The target is a bacterial resolvase/invertase-type recombinase catalytic domain-containing protein.

Target sequence: MTESREPAQAVPKVAIYARVSSSAQRADLERQAERVGQYCTVRGYHVALVVKEVASGVNDNRPKLLSLLKDTSITRVVVEHRDRLTRFGFQYIDALFSVQGRVIEVVNPAHNDTEELLADLTSIIYSFCARLYGQRRAKRKTENVVQALRKREDA

Starting minibinder sequence: HEGESEEEAEERKARERRAYTHMKNMGQMETMILKMQRDLKEAQAAAVEAAEDKDEDLLEDLQDDIAELKGKISWMKLILELYRDAMAAL

Structure prediction before any mutation:
């Protein structure tokens, strides 16, 4: 046993984090928190804190998430999907937790298979369209911007 | 590191690799912030021109982009600050 390498305490302090983007989705927020709570019960976690937030998944206006990130006594944060924690920068929060000896646990990590397929399909369609029609769709977007710039020059 | 067991040496090397990774992550965040700040400046300039031209569809799109960039920049700055504090505490 070395002084500098003792593992985390035997009983992790667990928090649930649930988030929706608007107050109209508050019932969904409660159901999300309940599903994550059931997951935690099945795994034998002792949940010390349940954090529910109505906030954007992208900006800095997430005070409850920020408080949770700053509270290093919480060693495990459980979320239903990655995008419930944040829609931008999940990997950086995950890396922050790693520095602090903390863990983000995602109940349903594989939810993105359909979205990945859709992204691949979109890329194939774009490549096919570009080959057949050149850059017509890109030209249309470019021409819209150029037209807007020409209007400004005429003013 | 005199007196280290083989196990202790492997743990030390692992910590050093993690430290390098974290320094790289901070540098990437700093670079991303600068890039997003540049993109924000360009979007704001384009929004001024769209407003002067009364191109309401383009202006709305640019305003959405501006709001998203501002939020991402501010959020990443907060994460980077927390990251730096965590690294300083090691």
């Amino acid at each position: 046993m070395t002084e500098s390498r003792e593992p985390a305490q035997a009983v992790p302090k667990v928090a649930i984090y649930a988030r929706v983007s608007s107050s109209a989705q508050r019932a969904d927020l409660e159901r999300q928190a309940e599903r994550v709570g059931q997951y935690c019960t099945v795994r034998g976690y002792h949940v010390a804190l349940v954090v529910k937030e109505v906030a954007s998944g992208v900006n800095d206006n997430r005070p409850k998430l920020l408080s949770l990130l700053k509270d290093t006594s919480i060693t495990r944060v459980v979320v239903e999907h990655r995008d419930r924690l944040t829609r931008f920068g999940f990997q950086y929060i995950d890396a922050l937790f790693s520095v602090q000896g903390r863990v983000i646990e995602v109940v349903n990590p594989a939810h993105n298979d359909t979205e990945e397929l859709l992204a691949d399909l979109t890329s194939i369609i774009y490549s096919f369209c570009a080959r057949l029609y050149g850059q017509r769709r890109a030209k249309r977007k470019t021409e819209n911007v150029v037209q807007a710039l020409r209007k400004r020059e005429d003013a | 590191h005199e007196g280290e067991s083989e196990e202790e040496a492997e743990e030390r090397k692992a910590r050093e690799r993690r430290a390098y990774t974290h320094m790289k992550n901070m540098g990437q965040m700093e670079t991303m912030i600068l890039k997003m700040q540049r993109d924000l400046k360009e979007a704001q300039a384009a929004a001024v021109e769209a407003a002067e031209d009364k191109d309401e569809d383009l202006l709305e799109d640019l305003q959405d982009d501006i709001a998203e960039l501002k939020g991402k920049i501010s959020w990443m700055k907060l994460i980077l600050e927390l990251y730096r504090d965590a690294m300083a505490a090691l």

Everything said here about structures and binding comes from computational prediction, and none of it was measured.

Following M29→A + E49→Q + K72→M + Y83→L, the binder was predicted to bind far more weakly than the starting design. In that design, binder M29 on the first helix lay against target Y92, while on the second helix K72 leaned on target F88 and Y83 covered target A95, L96 and V99. Binder E49 had no lasting contact. The mutant could not be placed reliably on the target, so there were no new contacts to inspect. Shrinking side chains over a hydrophobic surface may have cost too much, but no single swap could be blamed. The starting design remained the running best.

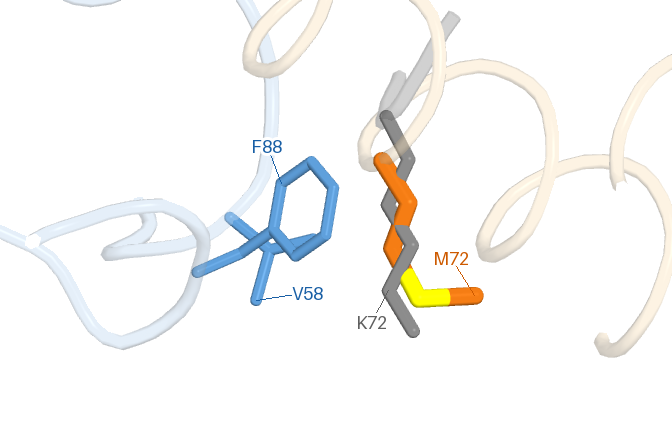
K72→M near target V58 and F88, with the mutant laid onto the earlier pose, the old side chain in gray, the new one in orange and target residues in blue. The close-ups each come from a single predicted structure, whose polar contacts are dashed; the text goes by what most predictions agree on, which may be fewer bonds.

There was reason to expect that E49→I + L78→A made binding neither stronger nor weaker. Binder position 49 stayed clear of the target either way. L78, on the second helix, had rested against target L66, which alanine only grazed. The binder also settled a little differently, bringing its M32 against target Y92. That contact may have offset the loss, or the leucine may have contributed little to begin with. Neither swap was kept.

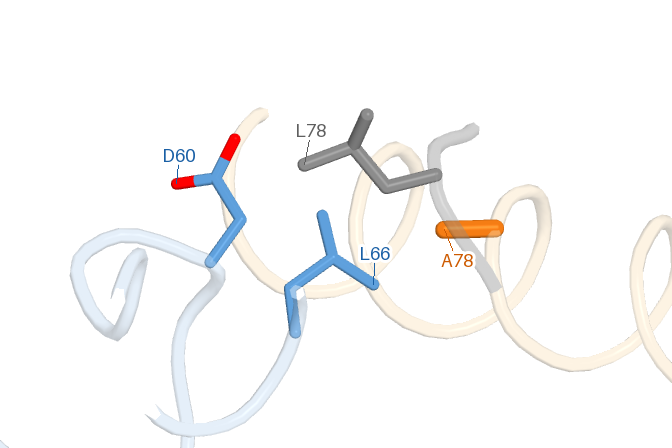
L78→A beside target D60 and L66.

Let's talk about E11→A + R18→K + M32→Q + D57→E. This mutant left predicted binding about where it was. Binder positions 11 and 57 had no regular partner before or after. Binder R18 had sat near the like-charged target R5, and lysine made no persistent contact. The binder moved, and position 32 went from brushing target Y92 to brushing target F88. Easing a charge repulsion and trading one faint contact for another apparently added up to little, and the running best was unchanged.

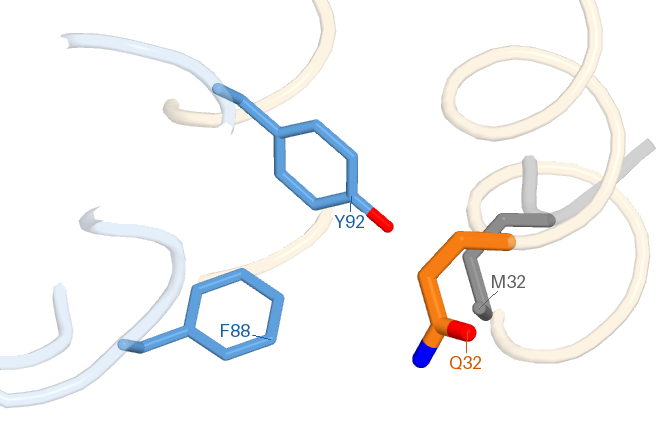
M32→Q near target F88 and Y92, with the old binder laid onto the new pose.

Relative to the running best, A46→L + S74→L + L82→H + Y83→W was predicted to bind far worse. Binder A46 was outside the interface, but the other positions lined the binding face of the second helix. S74 had hydrogen-bonded to target D60, which a leucine side chain cannot do. L82 had nestled among target L69, K70 and L96, a largely greasy site that seems ill suited to polar histidine, and tryptophan needed more room than Y83. These remained guesses, because the mutant had no trustworthy placement. It was dropped.

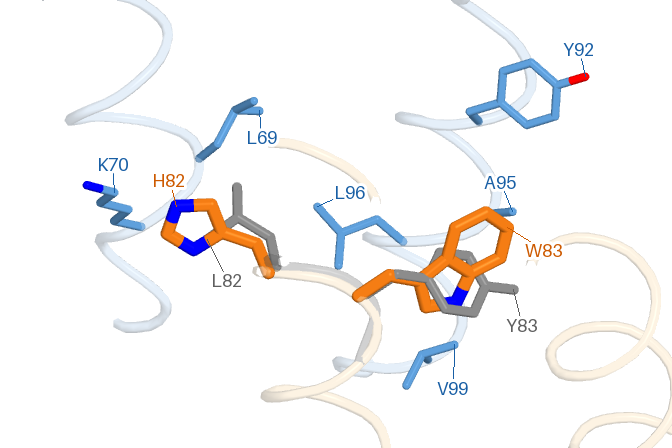
Y83→W and L82→H near target L69, K70, Y92, A95, L96 and V99, with the mutant laid onto the earlier pose.

Introduced into the running best, R15→I + K72→R + M76→R + I79→V produced a large loss in predicted binding. Binder R15 had no regular contact, whereas K72 met target F88, M76 lay against target F88 and Y92, and I79 touched target Y92 and I93. No dependable complex emerged. Putting a charge at 76, in the middle of this hydrophobic patch, was a plausible cause, though the shorter valine could also have left a gap. None of the swaps was retained.

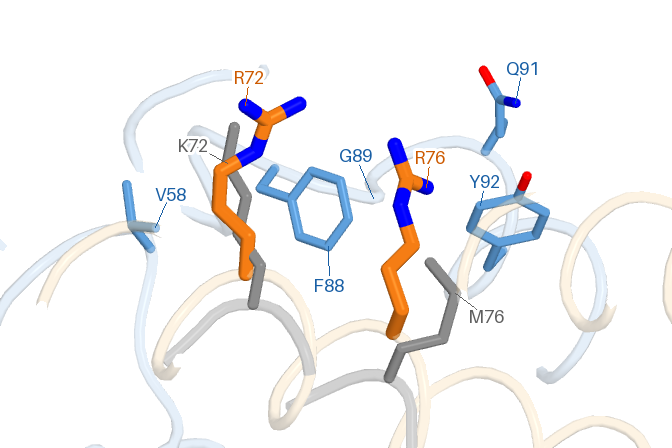
K72→R and M76→R near target V58, F88, G89, Q91 and Y92, with the mutant laid onto the earlier pose.

Basically, M32→T pushed predicted binding upward. The methionine, on the binder's first helix, had only skimmed target Y92, whereas threonine hydrogen-bonded to it. Tyrosine offers a polar hydroxyl as well as a ring, and a short polar side chain seemed to suit this spot better than a long, flexible one. The binder also repositioned, so that its L58 reached target R136 and its D65 formed a salt bridge with target K139. The gain belonged to this one swap, although those more distant contacts may have been part of how it worked. This mutant became the running best.

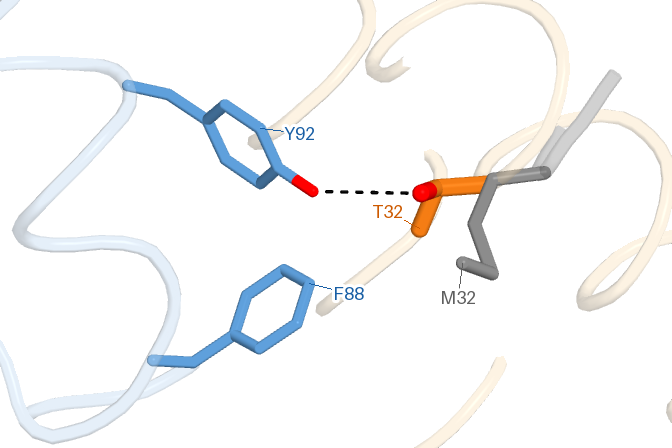
M32→T beside target F88 and Y92, with the old binder laid onto the new pose.

Following K72→N, the binder was expected to bind more weakly. In the running best, binder K72 stretched across both V58 and F88 in the target's loops. Asparagine kept F88 but no longer reached V58. Lysine has a long hydrocarbon stem beneath its charge, and that stem was probably what these nonpolar residues favored. The lysine stayed.

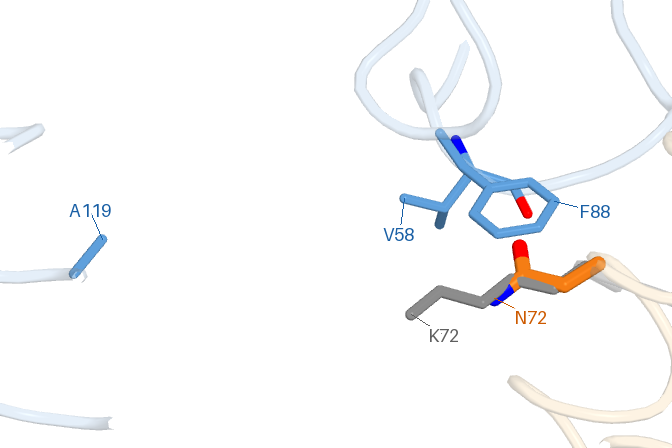
K72→N near target V58, F88 and A119.

There was reason to expect that N25→M + W75→I + M76→Y + L78→Y made binding much weaker. Binder W75 had spread over target N59, D60, R62, L65 and L69, and isoleucine met V58 and F88 instead. The other swaps looked harmless locally: M25 lay against target Y92 and A95, Y76 kept target F88 and Y92, and Y78 contacted target D60 and L66 while hydrogen-bonding to the backbone of R62 and L66.

The binder shifted, however. Despite new contacts with target V99, F128 and K141, it lost the hydrogen bond from its T32 to target Y92, along with the contacts of its M36 with target F88 and its L58 with target R136. Removing the broad tryptophan ring was the likeliest culprit, though it was not tested alone. The mutant was set aside.

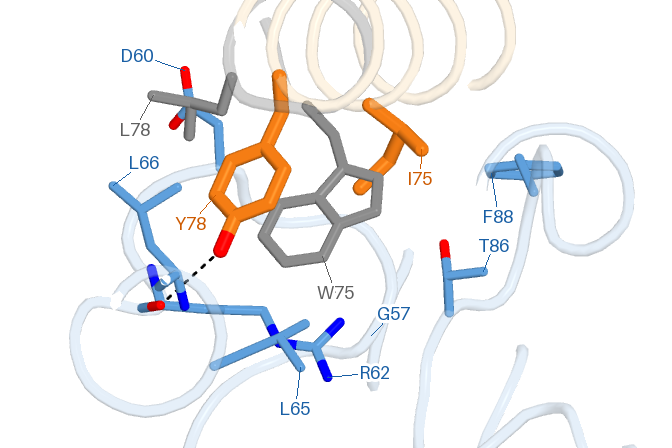
W75→I and L78→Y near target D60, R62, L65, L66, T86 and F88, with the old binder laid onto the new pose.

Let's talk about M29→A + K35→Q. The pair was predicted to help binding. Binder position 29 still touched target Y92 as alanine, and position 35 had no lasting contact in either form. The notable changes were on the second helix, where binder W75 gained contact with target F88 and a hydrogen bond to its backbone, and L78 settled against target D60. In exchange, binder S74 lost its hydrogen bond to target D60, I79 left target Y92, and Y83 left target A95. A smaller residue at 29 may have let the helices seat differently, but the swaps were not separated. Both entered the running best.

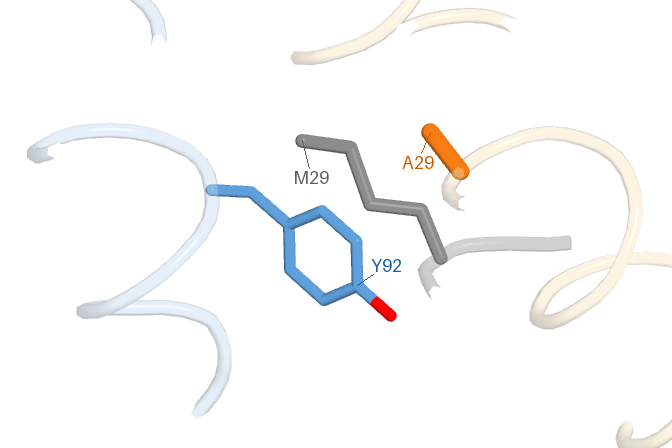
M29→A beside target Y92.

Relative to the running best, Y83→L was expected to bind far worse. Binder Y83 had lain against target Y92 and L96 and hydrogen-bonded to the backbone of Y92. Leucine, with neither ring nor hydroxyl, kept only L96. The binder slid, and W75 lost both its contact and its hydrogen bond with target F88, while L78 came off target D60. The return of the bond from binder S74 to target D60, plus contacts with target Y92 and V99, did not compensate. The tyrosine seemed to help hold the whole helix in place, and it stayed.

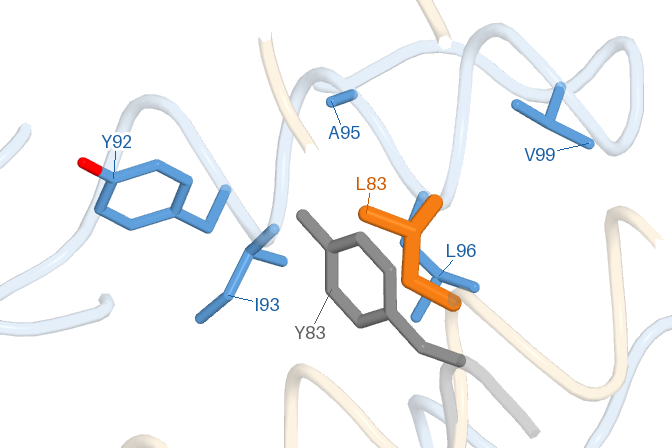
Y83→L near target Y92, I93, A95, L96 and V99.

Introduced into the running best, L58→W + K72→F + S74→R + L78→D produced a large drop in modelled binding. Binder W58 met target R137 and R140, where leucine had only grazed R136. F72 went to target F128 in place of V58 and F88. Binder S74 and L78 had both contacted target D60, but R74 merely brushed N59 and D78 kept only L66. The binder moved, its W75 came away from target N59 and D60, and its D65 paired with target R136. An aspartate near acidic D60 and a bulky residue at 74 may both have disturbed the fit along this loop. The mutant was discarded.

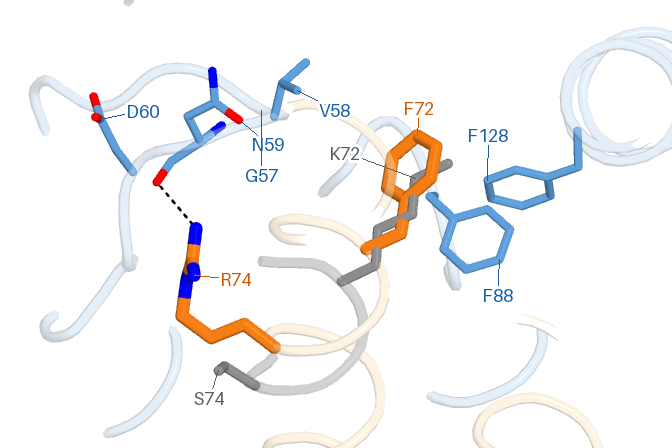
K72→F and S74→R near target V58, N59, D60, F88 and F128.

Basically, Q28→N + L34→A + D57→E + Y83→L pushed predicted binding downward. Binder N28 made fuller contact with target Y92 than glutamine had, and positions 34 and 57 stayed off the target. L83 touched target A95 and L96 but lacked the hydrogen bond to the Y92 backbone. As the binder shifted, its N25, I79 and L90 picked up target A95, Y92 and V99 respectively, while W75 again lost target F88. The loss was milder than with Y83→L alone, so the accompanying swaps apparently cushioned it. The running best stood.

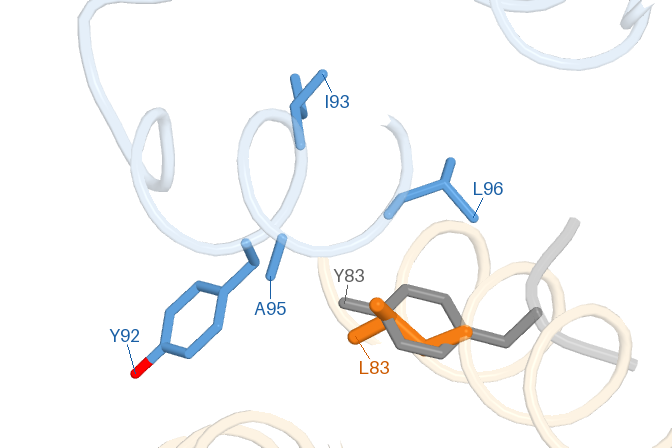
Y83→L beside target Y92, I93, A95 and L96.

Following T32→W + G71→F + L78→K + L82→W, the binder was predicted to bind much more weakly. Tryptophan replaced the small residue that hydrogen-bonded to target Y92, and phenylalanine replaced a binder glycine that sat just off target V58, N59 and D60. Lysine brought a charge to where L78 met target D60 and L66, and another tryptophan took the place of L82 among target L69, K70 and L96. Crowding by the large rings was a reasonable inference, but no reliable arrangement was found to confirm it. Nothing was carried forward.

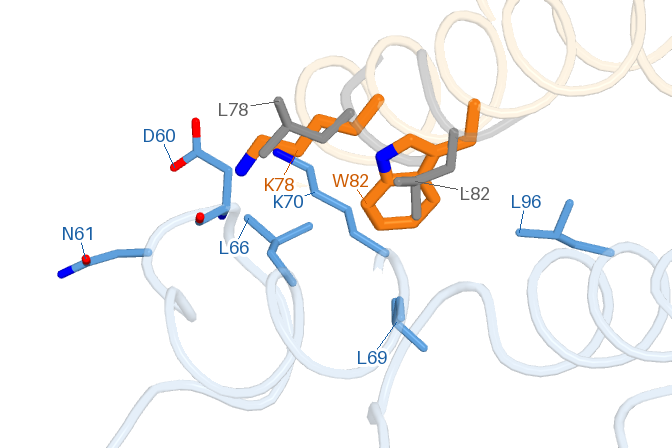
L82→W and L78→K near target D60, L66, L69, K70 and L96, with the mutant laid onto the earlier pose.

There was reason to expect that Q28→N + Y83→L made binding weaker. Binder N28 again closed in on target Y92, while L83 kept only target L96. In the shifted complex, binder N25 reached target A95, I79 reached target Y92 and S74 hydrogen-bonded to target D60, but W75 let go of target F88 and L78 left D60. Since Y83→L alone had fared worse, Q28→N seemed to soften the damage, perhaps by supporting Y92 from the first helix. It could not make up for the missing tyrosine, and neither swap was kept.

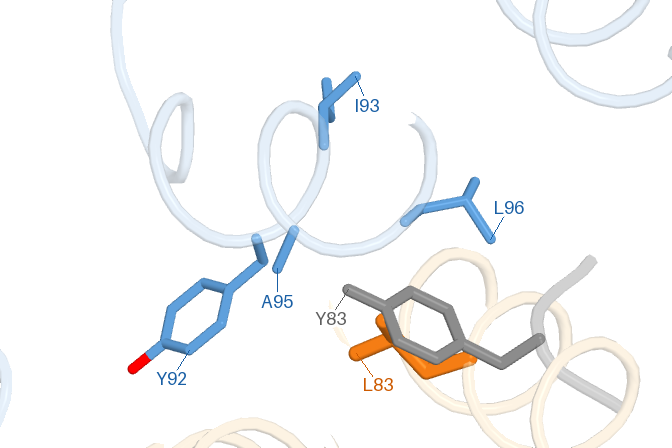
Y83→L among target Y92, I93, A95 and L96.

Let's talk about I79→L. It was predicted to hurt binding. Both side chains touched target I93 from the binder's second helix, so the contacts did not explain the loss. The two residues are the same size but branch at different carbons, and isoleucine's shape may simply have fitted better. I79 stayed.

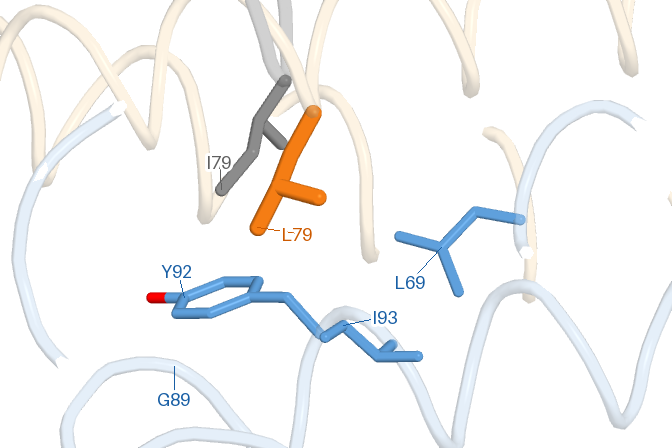
I79→L near target L69, G89, Y92 and I93.

Relative to the running best, R18→N + H22→L + T32→D + D57→E was predicted to bind better. Binder N18 rested against target V99, which arginine had only skimmed, and L22 kept the V99 contact with a more hydrophobic side chain than histidine. D32 preserved the hydrogen bond to target Y92, as suits a carboxylate accepting from a tyrosine, while position 57 remained without a partner. The binder readjusted so that its T21 met target V99, its N25 met target Y92, and the backbone of its A29 hydrogen-bonded to Y92, although I79 lost target I93. Closer seating of the first helix probably explained the gain, but no swap could be credited alone. All were kept.

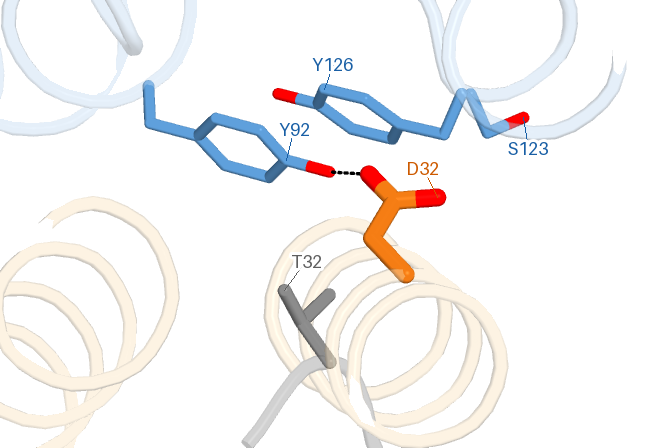
T32→D near target Y92, S123 and Y126.

That mutant was the best overall, with a confidently modelled interface and far better predicted binding than the start. It differed from the starting design by R18→N + H22→L + M29→A + M32→D + K35→Q + D57→E.

Final sequence: HEGESEEEAEERKARERNAYTLMKNMGQAETDILQMQRDLKEAQAAAVEAAEDKDEELLEDLQDDIAELKGKISWMKLILELYRDAMAAL

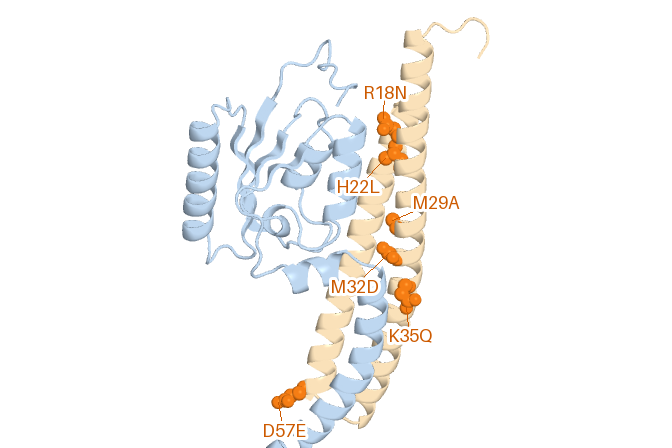
The whole final complex, with the target in pale blue, the binder in pale orange and side chains that differ from the start as orange spheres.

For this target, the predictions favored a binder that covers the hydrophobic surface formed by target F88, Y92, L96 and V99, along with the neighboring stretch from V58 to K70. On the binder's second helix, the clearest preferences were tyrosine at 83 for its ring and its hydrogen bond to the target backbone, isoleucine at 79, and the long lysine at 72. Binder W75 made the broadest contact, including hydrogen bonds to target T86 and the F88 backbone, flanked by nonpolar M76 and L82, though these positions were only changed in combination. On the first helix, the favored designs had a short hydrogen-bonding residue at 32 and alanine at 29 against target Y92, with N18, T21 and L22 gathered around target V99. At the edge, binder D53 formed a salt bridge with target K141.

The predictions disfavored leucine at binder positions 79 and 83 and asparagine at 72. They also went against combinations that removed W75, put a charge at 76 or 78, or added bulk at 71, 74 or 82, and extra contacts elsewhere did not make up for disturbing that central face.